# Nanobody variants against bacterial holo-[acyl-carrier-protein] synthase

Target, holo-[acyl-carrier-protein] synthase: MILGLGTDLIEIERIERSYRRFGHSFLNRVYTPGEIAYCMAKKNYAESLAARFAAKEAGAKALGTGISRGVNWREFEVRRAPGQRPELHLHGRAAQIAARLGIRRLSLSLSHSRTTSIAVVVAED

Starting nanobody, numbered sequentially along the chain: QLQLVESGGGLVQAGGSMRLSCAASRNIVQDTMGWHRQAPGKQRELVAKIFIGLSEYADSVKGRFTISRDNTKNTVYLQMNSLKVEDTAVYYCAAEPGNNGRTYWGQGTQVTVSS

Computed backbone of the complex, before any changes:
């Protein structure tokens, strides 16, 4: 049974501007070390950062919490092995909320245009 | 559409404090939110802006004003301390969603600092 659904869009340039403006302060506020390492190794790093930003917001929407009330950006982590689908992993308060709601599986899909990244998250029992 | 409603303005003595609020009609987590002001005979100027908890301030207000947000209430605040007569202006809430280049404005709230 689907227990939640979240979608999100973000302009890639907004994410790139935030990185240029704030550097590591921005990256460390939003992304895990693993996400930073993965994204910053790519030529199109801003696209990968934007996709993960959208994934975190979509994940928060699928939980019904948003990024609020102790649920922080880094509690939603995108992991991706080469050639594999991206996976959304929850930590901290987000993981506790998901367990309380009976969520046992999160499915994540990412896509982008030249200017925009999109994420979709489905939460299932 | 995005609607913005400011509140909290009024008359205050120099050296005093005031807190402005801006209630948004929808979730603003991804928006760049800001406060601008326009003094009589002057152009509108940026006072402060905030995106995902990262804030920027005009030099004239740095250290005296603090922008913050409460995402559960879709509300942005401007805490103004150590107010000066030159802070007298109409203060406008602004939102930049980023997906269409458009800035959305509130109606403004008057702040008057008396000596």

All structures and outcomes described here come from computation, and none has been measured.

## 1. Positions 53 and 99

The mutant with G to K at position 53 (CDR2) and N to Y at position 99 (CDR3) shows poorer predicted binding than the starting design. Neither protein is placed reliably on the target, so contacts cannot explain the difference. The starting design remains the current lead.

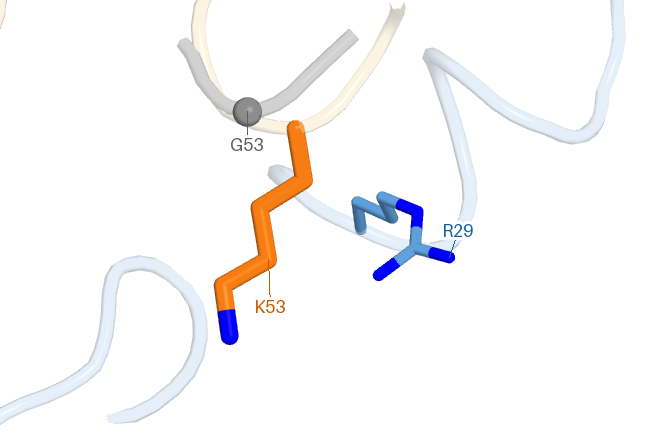
G to K at position 53 with target R29, showing the old side chain in gray, the new one in orange and the target in blue. Only one of the repeated predictions is pictured each time, with dashes for its possible hydrogen bonds; the discussion ignores those that don't recur across predictions.

## 2. Positions 30, 31 and 51

For Q to V at position 30 and D to Q at position 31 (CDR1), with F to E at position 51 (CDR2), the computed effect on binding is unfavorable. The binding mode is again uncertain, so no contact can be blamed, and the replacements are dropped.

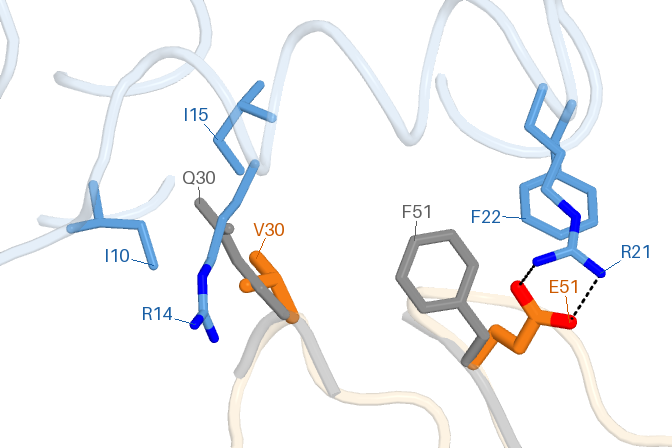
Q to V at position 30 and F to E at position 51 with target I10, R14, I15, R21 and F22, the old binder overlaid on the new pose.

## 3. Positions 97 and 99

With P to D at position 97 and N to Y at position 99, both in CDR3, predicted affinity falls. There is still no dependable interface to interpret, and the starting design is kept.

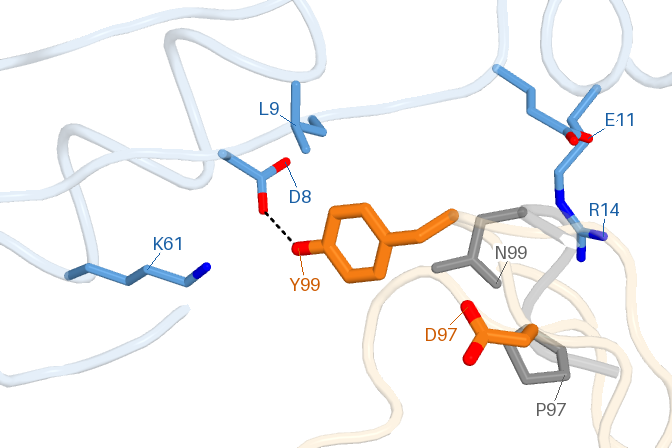
P to D at position 97 and N to Y at position 99 with target D8, L9, E11, R14 and K61.

## 4. Positions 32, 53 and 96

With T to E at position 32 (CDR1), G to E at position 53 (CDR2) and E to Y at position 96 (CDR3), the binder is expected to bind more tightly. A defined pose emerges: binder E32 forms salt bridges with target R17 and R21, binder E53 pairs with target R29, and the backbone of binder Y96 hydrogen-bonds to target R14. The new carboxylates plausibly suit this arginine-rich helical surface, although no replacement is isolated. This mutant becomes the current lead.

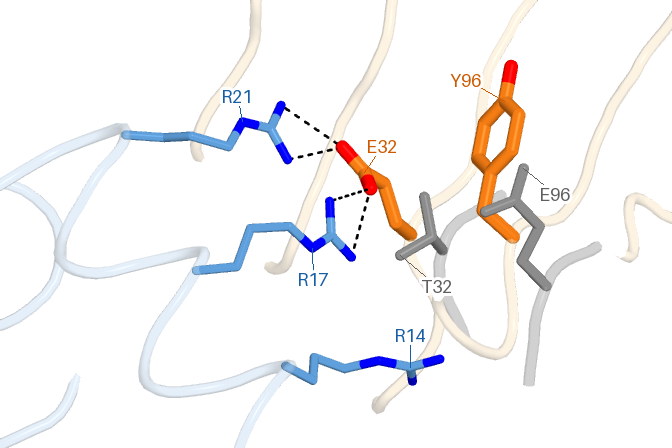
T to E at position 32 and E to Y at position 96 with target R14, R17 and R21.

## 5. Positions 49 and 98

With K to Q at position 49 (CDR2) and G to Y at position 98 (CDR3) in place, the binder is predicted to underperform the current lead. Binder Q49 removes a positive charge near target R21, and binder Y98 rests against target E11 and R14, which glycine only grazes. However, the backbone of binder P97 loses its hydrogen bond to target R14, perhaps because tyrosine reshapes the loop. Neither replacement is kept.

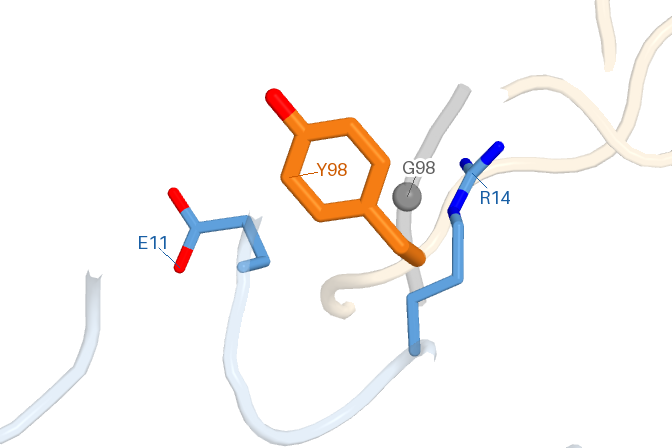
G to Y at position 98 with target E11 and R14.

## 6. Positions 32, 54 and 56

After E to D at position 32, L to W at position 54 and E to F at position 56, modelled binding deteriorates sharply. In the current lead, binder L54 (CDR2) lies against target F22, S25 and F26, while binder E32 and E56 (CDR2) both pair with target R21. The mutant cannot be placed reliably and is discarded. Lost charge pairing or excess bulk could be responsible.

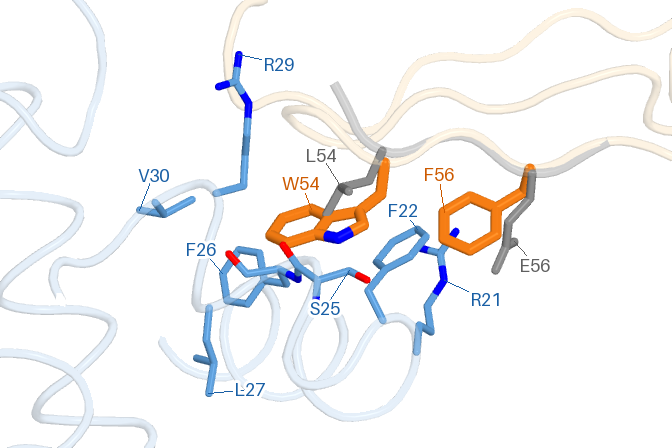
L to W at position 54 and E to F at position 56, overlaid on the earlier pose, with target residues including R21, F22, S25 and F26.

## 7. Positions 52 and 98

The mutant with I to T at position 52 (CDR2) and G to D at position 98 shows poorer predicted binding. Binder I52 contacts the aromatic target residues F26, F53 and W73, whereas the smaller, polar threonine meets target V30 and F53. Binder D98 also brings a negative charge close to target E11. Reduced aromatic contact and repulsion may both contribute, and the current lead stands.

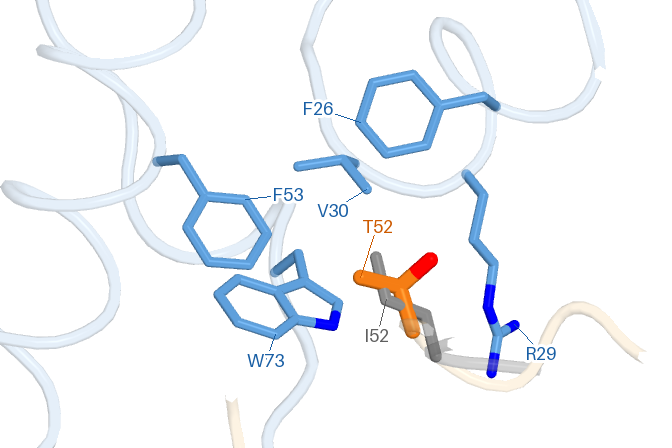
I to T at position 52 with target F26, R29, V30, F53 and W73.

## 8. Positions 54 and 96

For L to F at position 54 with Y to E at position 96, the computed effect is strongly favorable. Binder F54 keeps the leucine's contacts with target F22, S25 and F26 and extends to R29. Binder E96, the starting residue, retains the backbone hydrogen bond to target R14 and adds a salt bridge that tyrosine cannot form.

Elsewhere, binder F51 gains contact with target I15 and F53, while binder E32 loses its bridge to target R21 and binder K49 nears the like-charged target R17. Broader aromatic packing and the new ion pair probably outweigh these costs, though their shares are unresolved. Both replacements enter the current lead.

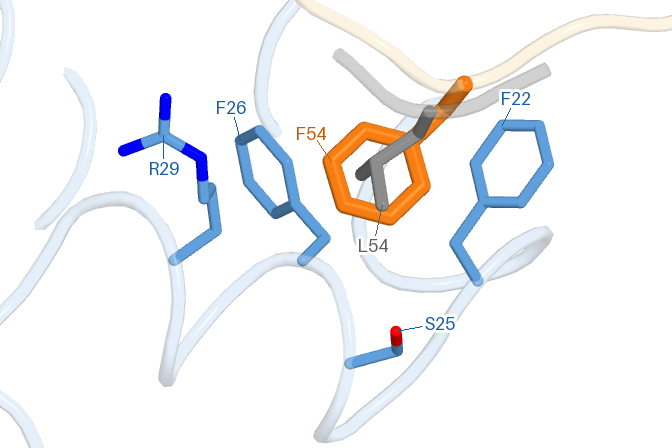
L to F at position 54 with target F22, S25, F26 and R29.

## 9. Positions 51 and 56

With F to S at position 51 and E to V at position 56, predicted affinity falls steeply. In the current lead, binder F51 sits among target R14, I15, S18, F26 and F53, and binder E56 pairs with target R21. Serine cannot fill the space of a ring, and valine carries no charge, so either may explain why the pose becomes uncertain. The mutant is dropped.

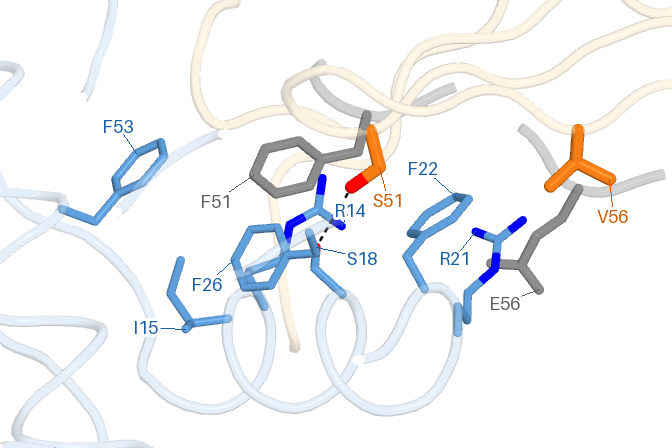
F to S at position 51 and E to V at position 56 with target residues including I15, R21, F26 and F53.

## 10. Positions 53 and 97

With E to G at position 53 and P to D at position 97, the binder is expected to bind less tightly. Glycine gives up the salt bridge to target R29, and aspartate loses the proline's faint contact with target I10 and R14. Target R17 switches partners from binder E32 to E96. The missing bridge to target R29 is a plausible cause, and the current lead is retained.

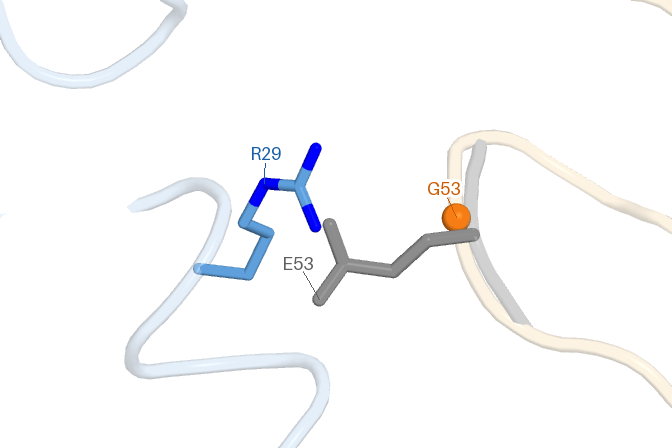
E to G at position 53 with target R29.

## 11. Positions 30 and 32

With Q to R at position 30 and E to Q at position 32 in place, the binder is predicted to outbind the current lead. Binder R30 turns the glutamine's hydrogen bond with target D8 into a salt bridge, keeps the bond to the target L9 backbone, and lies against target F53, E57 and W73. Arginine likely suits this acidic corner of the site. Binder Q32 rests on target R14 and gives up the bridge to target R17, which binder E56 takes over. The two replacements are carried forward together.

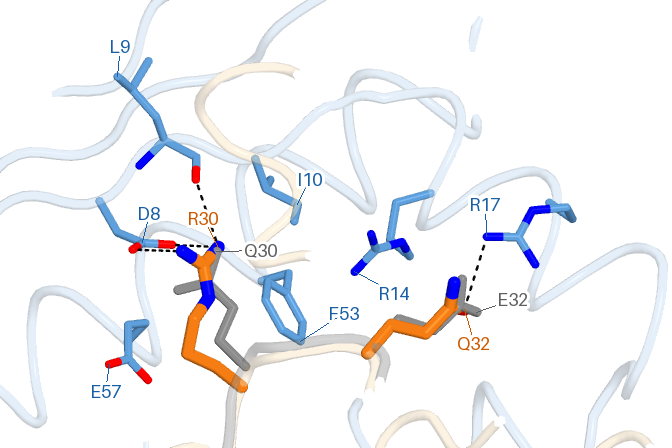
Q to R at position 30 and E to Q at position 32 with target residues including D8, L9, R14, R17 and E57.

## 12. Positions 30, 56 and 96

After R to F at position 30, E to F at position 56 and E to D at position 96, modelled binding deteriorates greatly. The nanobody adopts another pose, with its F30 against target F22 and S25, its F56 against target E57, and its D96 backbone bonded to target R29. The three positions lose their salt bridges to target D8, R14, R17 and R21, which may help set the orientation. The current lead is kept.

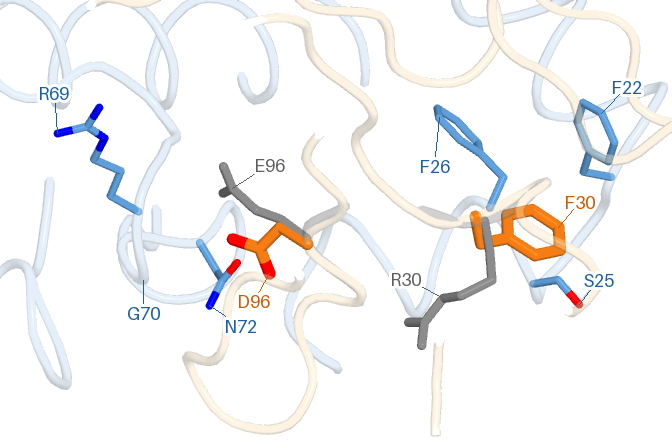
R to F at position 30 and E to D at position 96 with target residues including F22, S25 and F26, the old binder overlaid on the new pose.

## 13. Positions 51, 56 and 99

The mutant with F to E at position 51, E to D at position 56 and N to G at position 99 shows much poorer predicted binding. It has no reliable pose and is rejected. Judging from the current lead, binder E51 would put a charge beside hydrophobic target I15 and F26, binder D56 might fall short of target R17 and R21, and glycine would remove the side chain next to target L9.

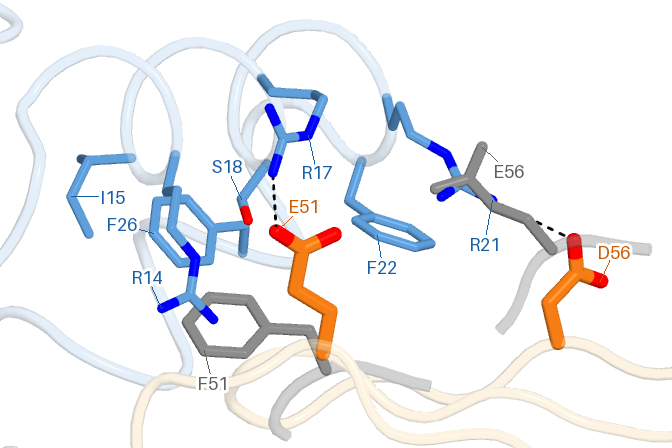
F to E at position 51 and E to D at position 56 with target residues including I15, R17, R21 and F26.

## 14. Positions 56 and 97

For E to I at position 56 with P to E at position 97, the computed effect is strongly unfavorable. The binding mode becomes uncertain. Binder P97 only brushes the target, whereas binder E56 bridges target R17 and R21, so losing that carboxylate is the likelier cause, though proline may also shape CDR3. Neither replacement is retained.

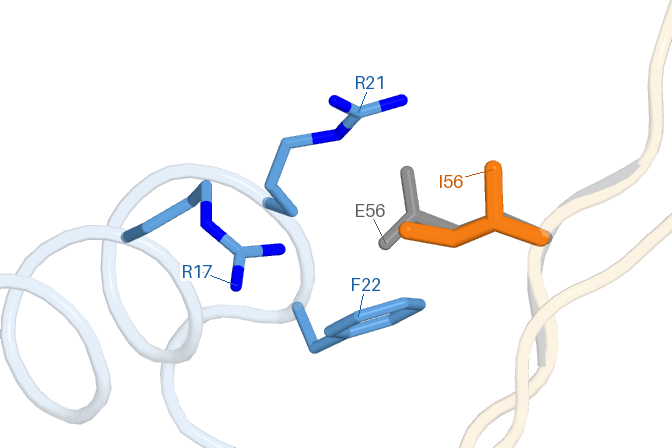
E to I at position 56, overlaid on the earlier pose, with target R17, R21 and F22.

## 15. Positions 32 and 53

With Q to L at position 32 and E to D at position 53, predicted affinity stays about where it was. Leucine contacts target R14 as glutamine does, and aspartate preserves the salt bridge to target R29 with less packing. Charge therefore seems to matter more than length at binder position 53. The current lead is unchanged.

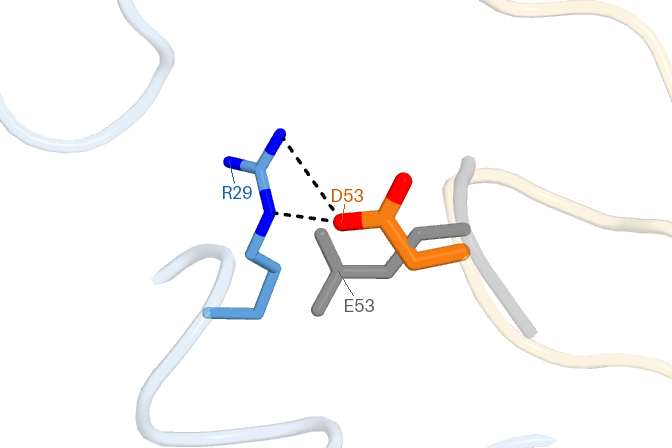
E to D at position 53 with target R29.

## 16. Positions 52, 55 and 99

With I to L at position 52, S to T at position 55 (CDR2) and N to V at position 99, the binder is expected to bind less tightly. Local contacts do not explain this: binder L52 engages target F26 and W73 more than isoleucine does, binder T55 still skims target F22, and binder V99 still meets target L9. The cost may be indirect, since binder E96 loses its salt bridge to target R14 and binder F51 loses contact with target I15. The mutant is set aside.

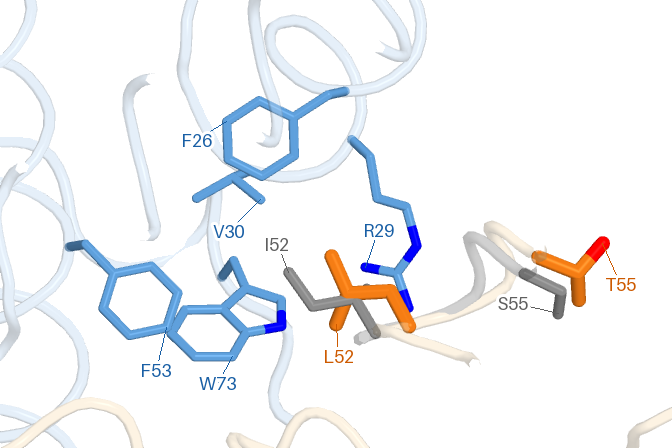
I to L at position 52 and S to T at position 55 with target F26, R29, V30, F53 and W73.

## 17. Positions 99 and 100

With N to S at position 99 and N to R at position 100, both in CDR3, the binder is predicted to underperform the current lead. The smaller serine makes only glancing contact with target L9. Binder R100 bonds to target E11 through its backbone but forms no salt bridge, and binder G101 loses its own backbone bond to that residue. The loop seems to trade one hydrogen bond for another while losing packing, and both replacements are dropped.

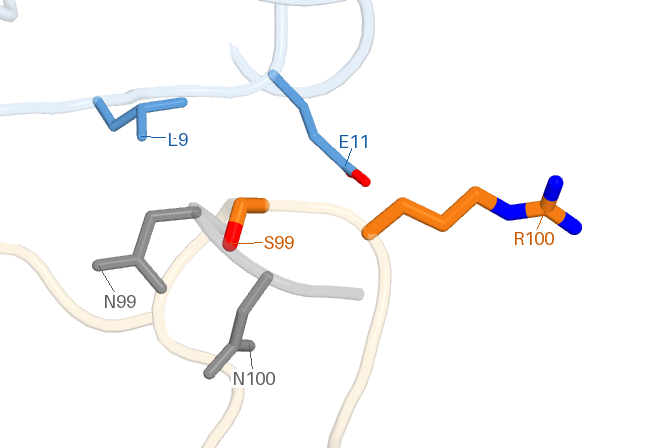
N to S at position 99 and N to R at position 100 with target L9 and E11.

## 18. Positions 52 and 56

After I to E at position 52 and E to D at position 56, modelled binding deteriorates severely. No dependable pose remains. Binder I52 borders target F26, V30, F53 and W73, a probably unwelcoming setting for a charge, and shortening binder E56 may weaken its bridges to target R17 and R21. The current lead stands.

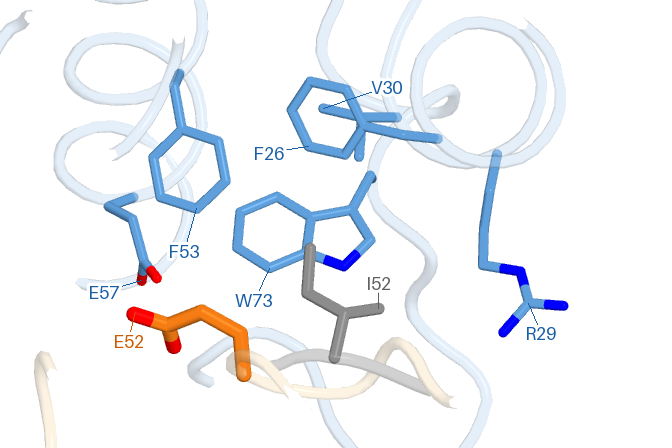
I to E at position 52 with target F26, R29, V30, F53, E57 and W73.

## Final design and target preferences

Mutant 11 is the best design overall and is predicted to bind far better than the start. Its net replacements are Q to R at position 30, T to Q at position 32, G to E at position 53 and L to F at position 54.

Final sequence: QLQLVESGGGLVQAGGSMRLSCAASRNIVRDQMGWHRQAPGKQRELVAKIFIEFSEYADSVKGRFTISRDNTKNTVYLQMNSLKVEDTAVYYCAAEPGNNGRTYWGQGTQVTVSS

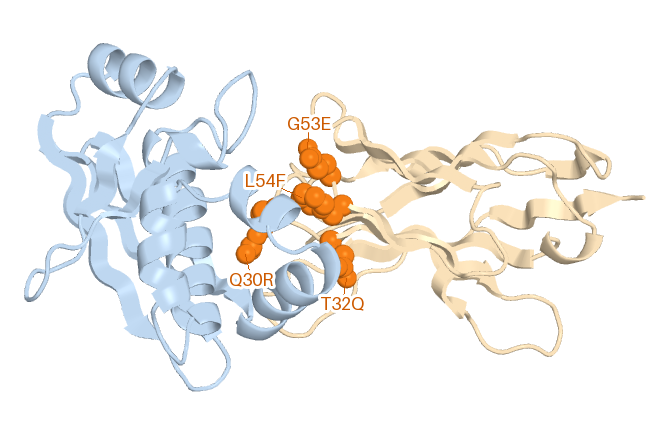
The final complex, with the target in pale blue, the binder in pale orange and side chains that differ from the start as orange spheres.

Every mutant combines replacements, so preferences at single positions are inferences. The predictions favor acidic binder residues facing the target's arginines: E96 for R14, E or D at position 53 for R29, and E56 for R17 and R21. Every mutant that replaces binder E56, even with aspartate, fares far worse. They also favor phenylalanines at binder positions 51 and 54 over the hydrophobic patch of target I15, F22, F26 and F53, and arginine at binder position 30 beside target D8 and E57. In that background, binder position 32 needs no charge and accepts Q or L.

The predictions disfavor polar or charged side chains at binder positions 51 and 52, bulky or acidic ones at position 98, and changes at positions 97 to 100 that disturb the fit of CDR3 along target L9, E11 and R14.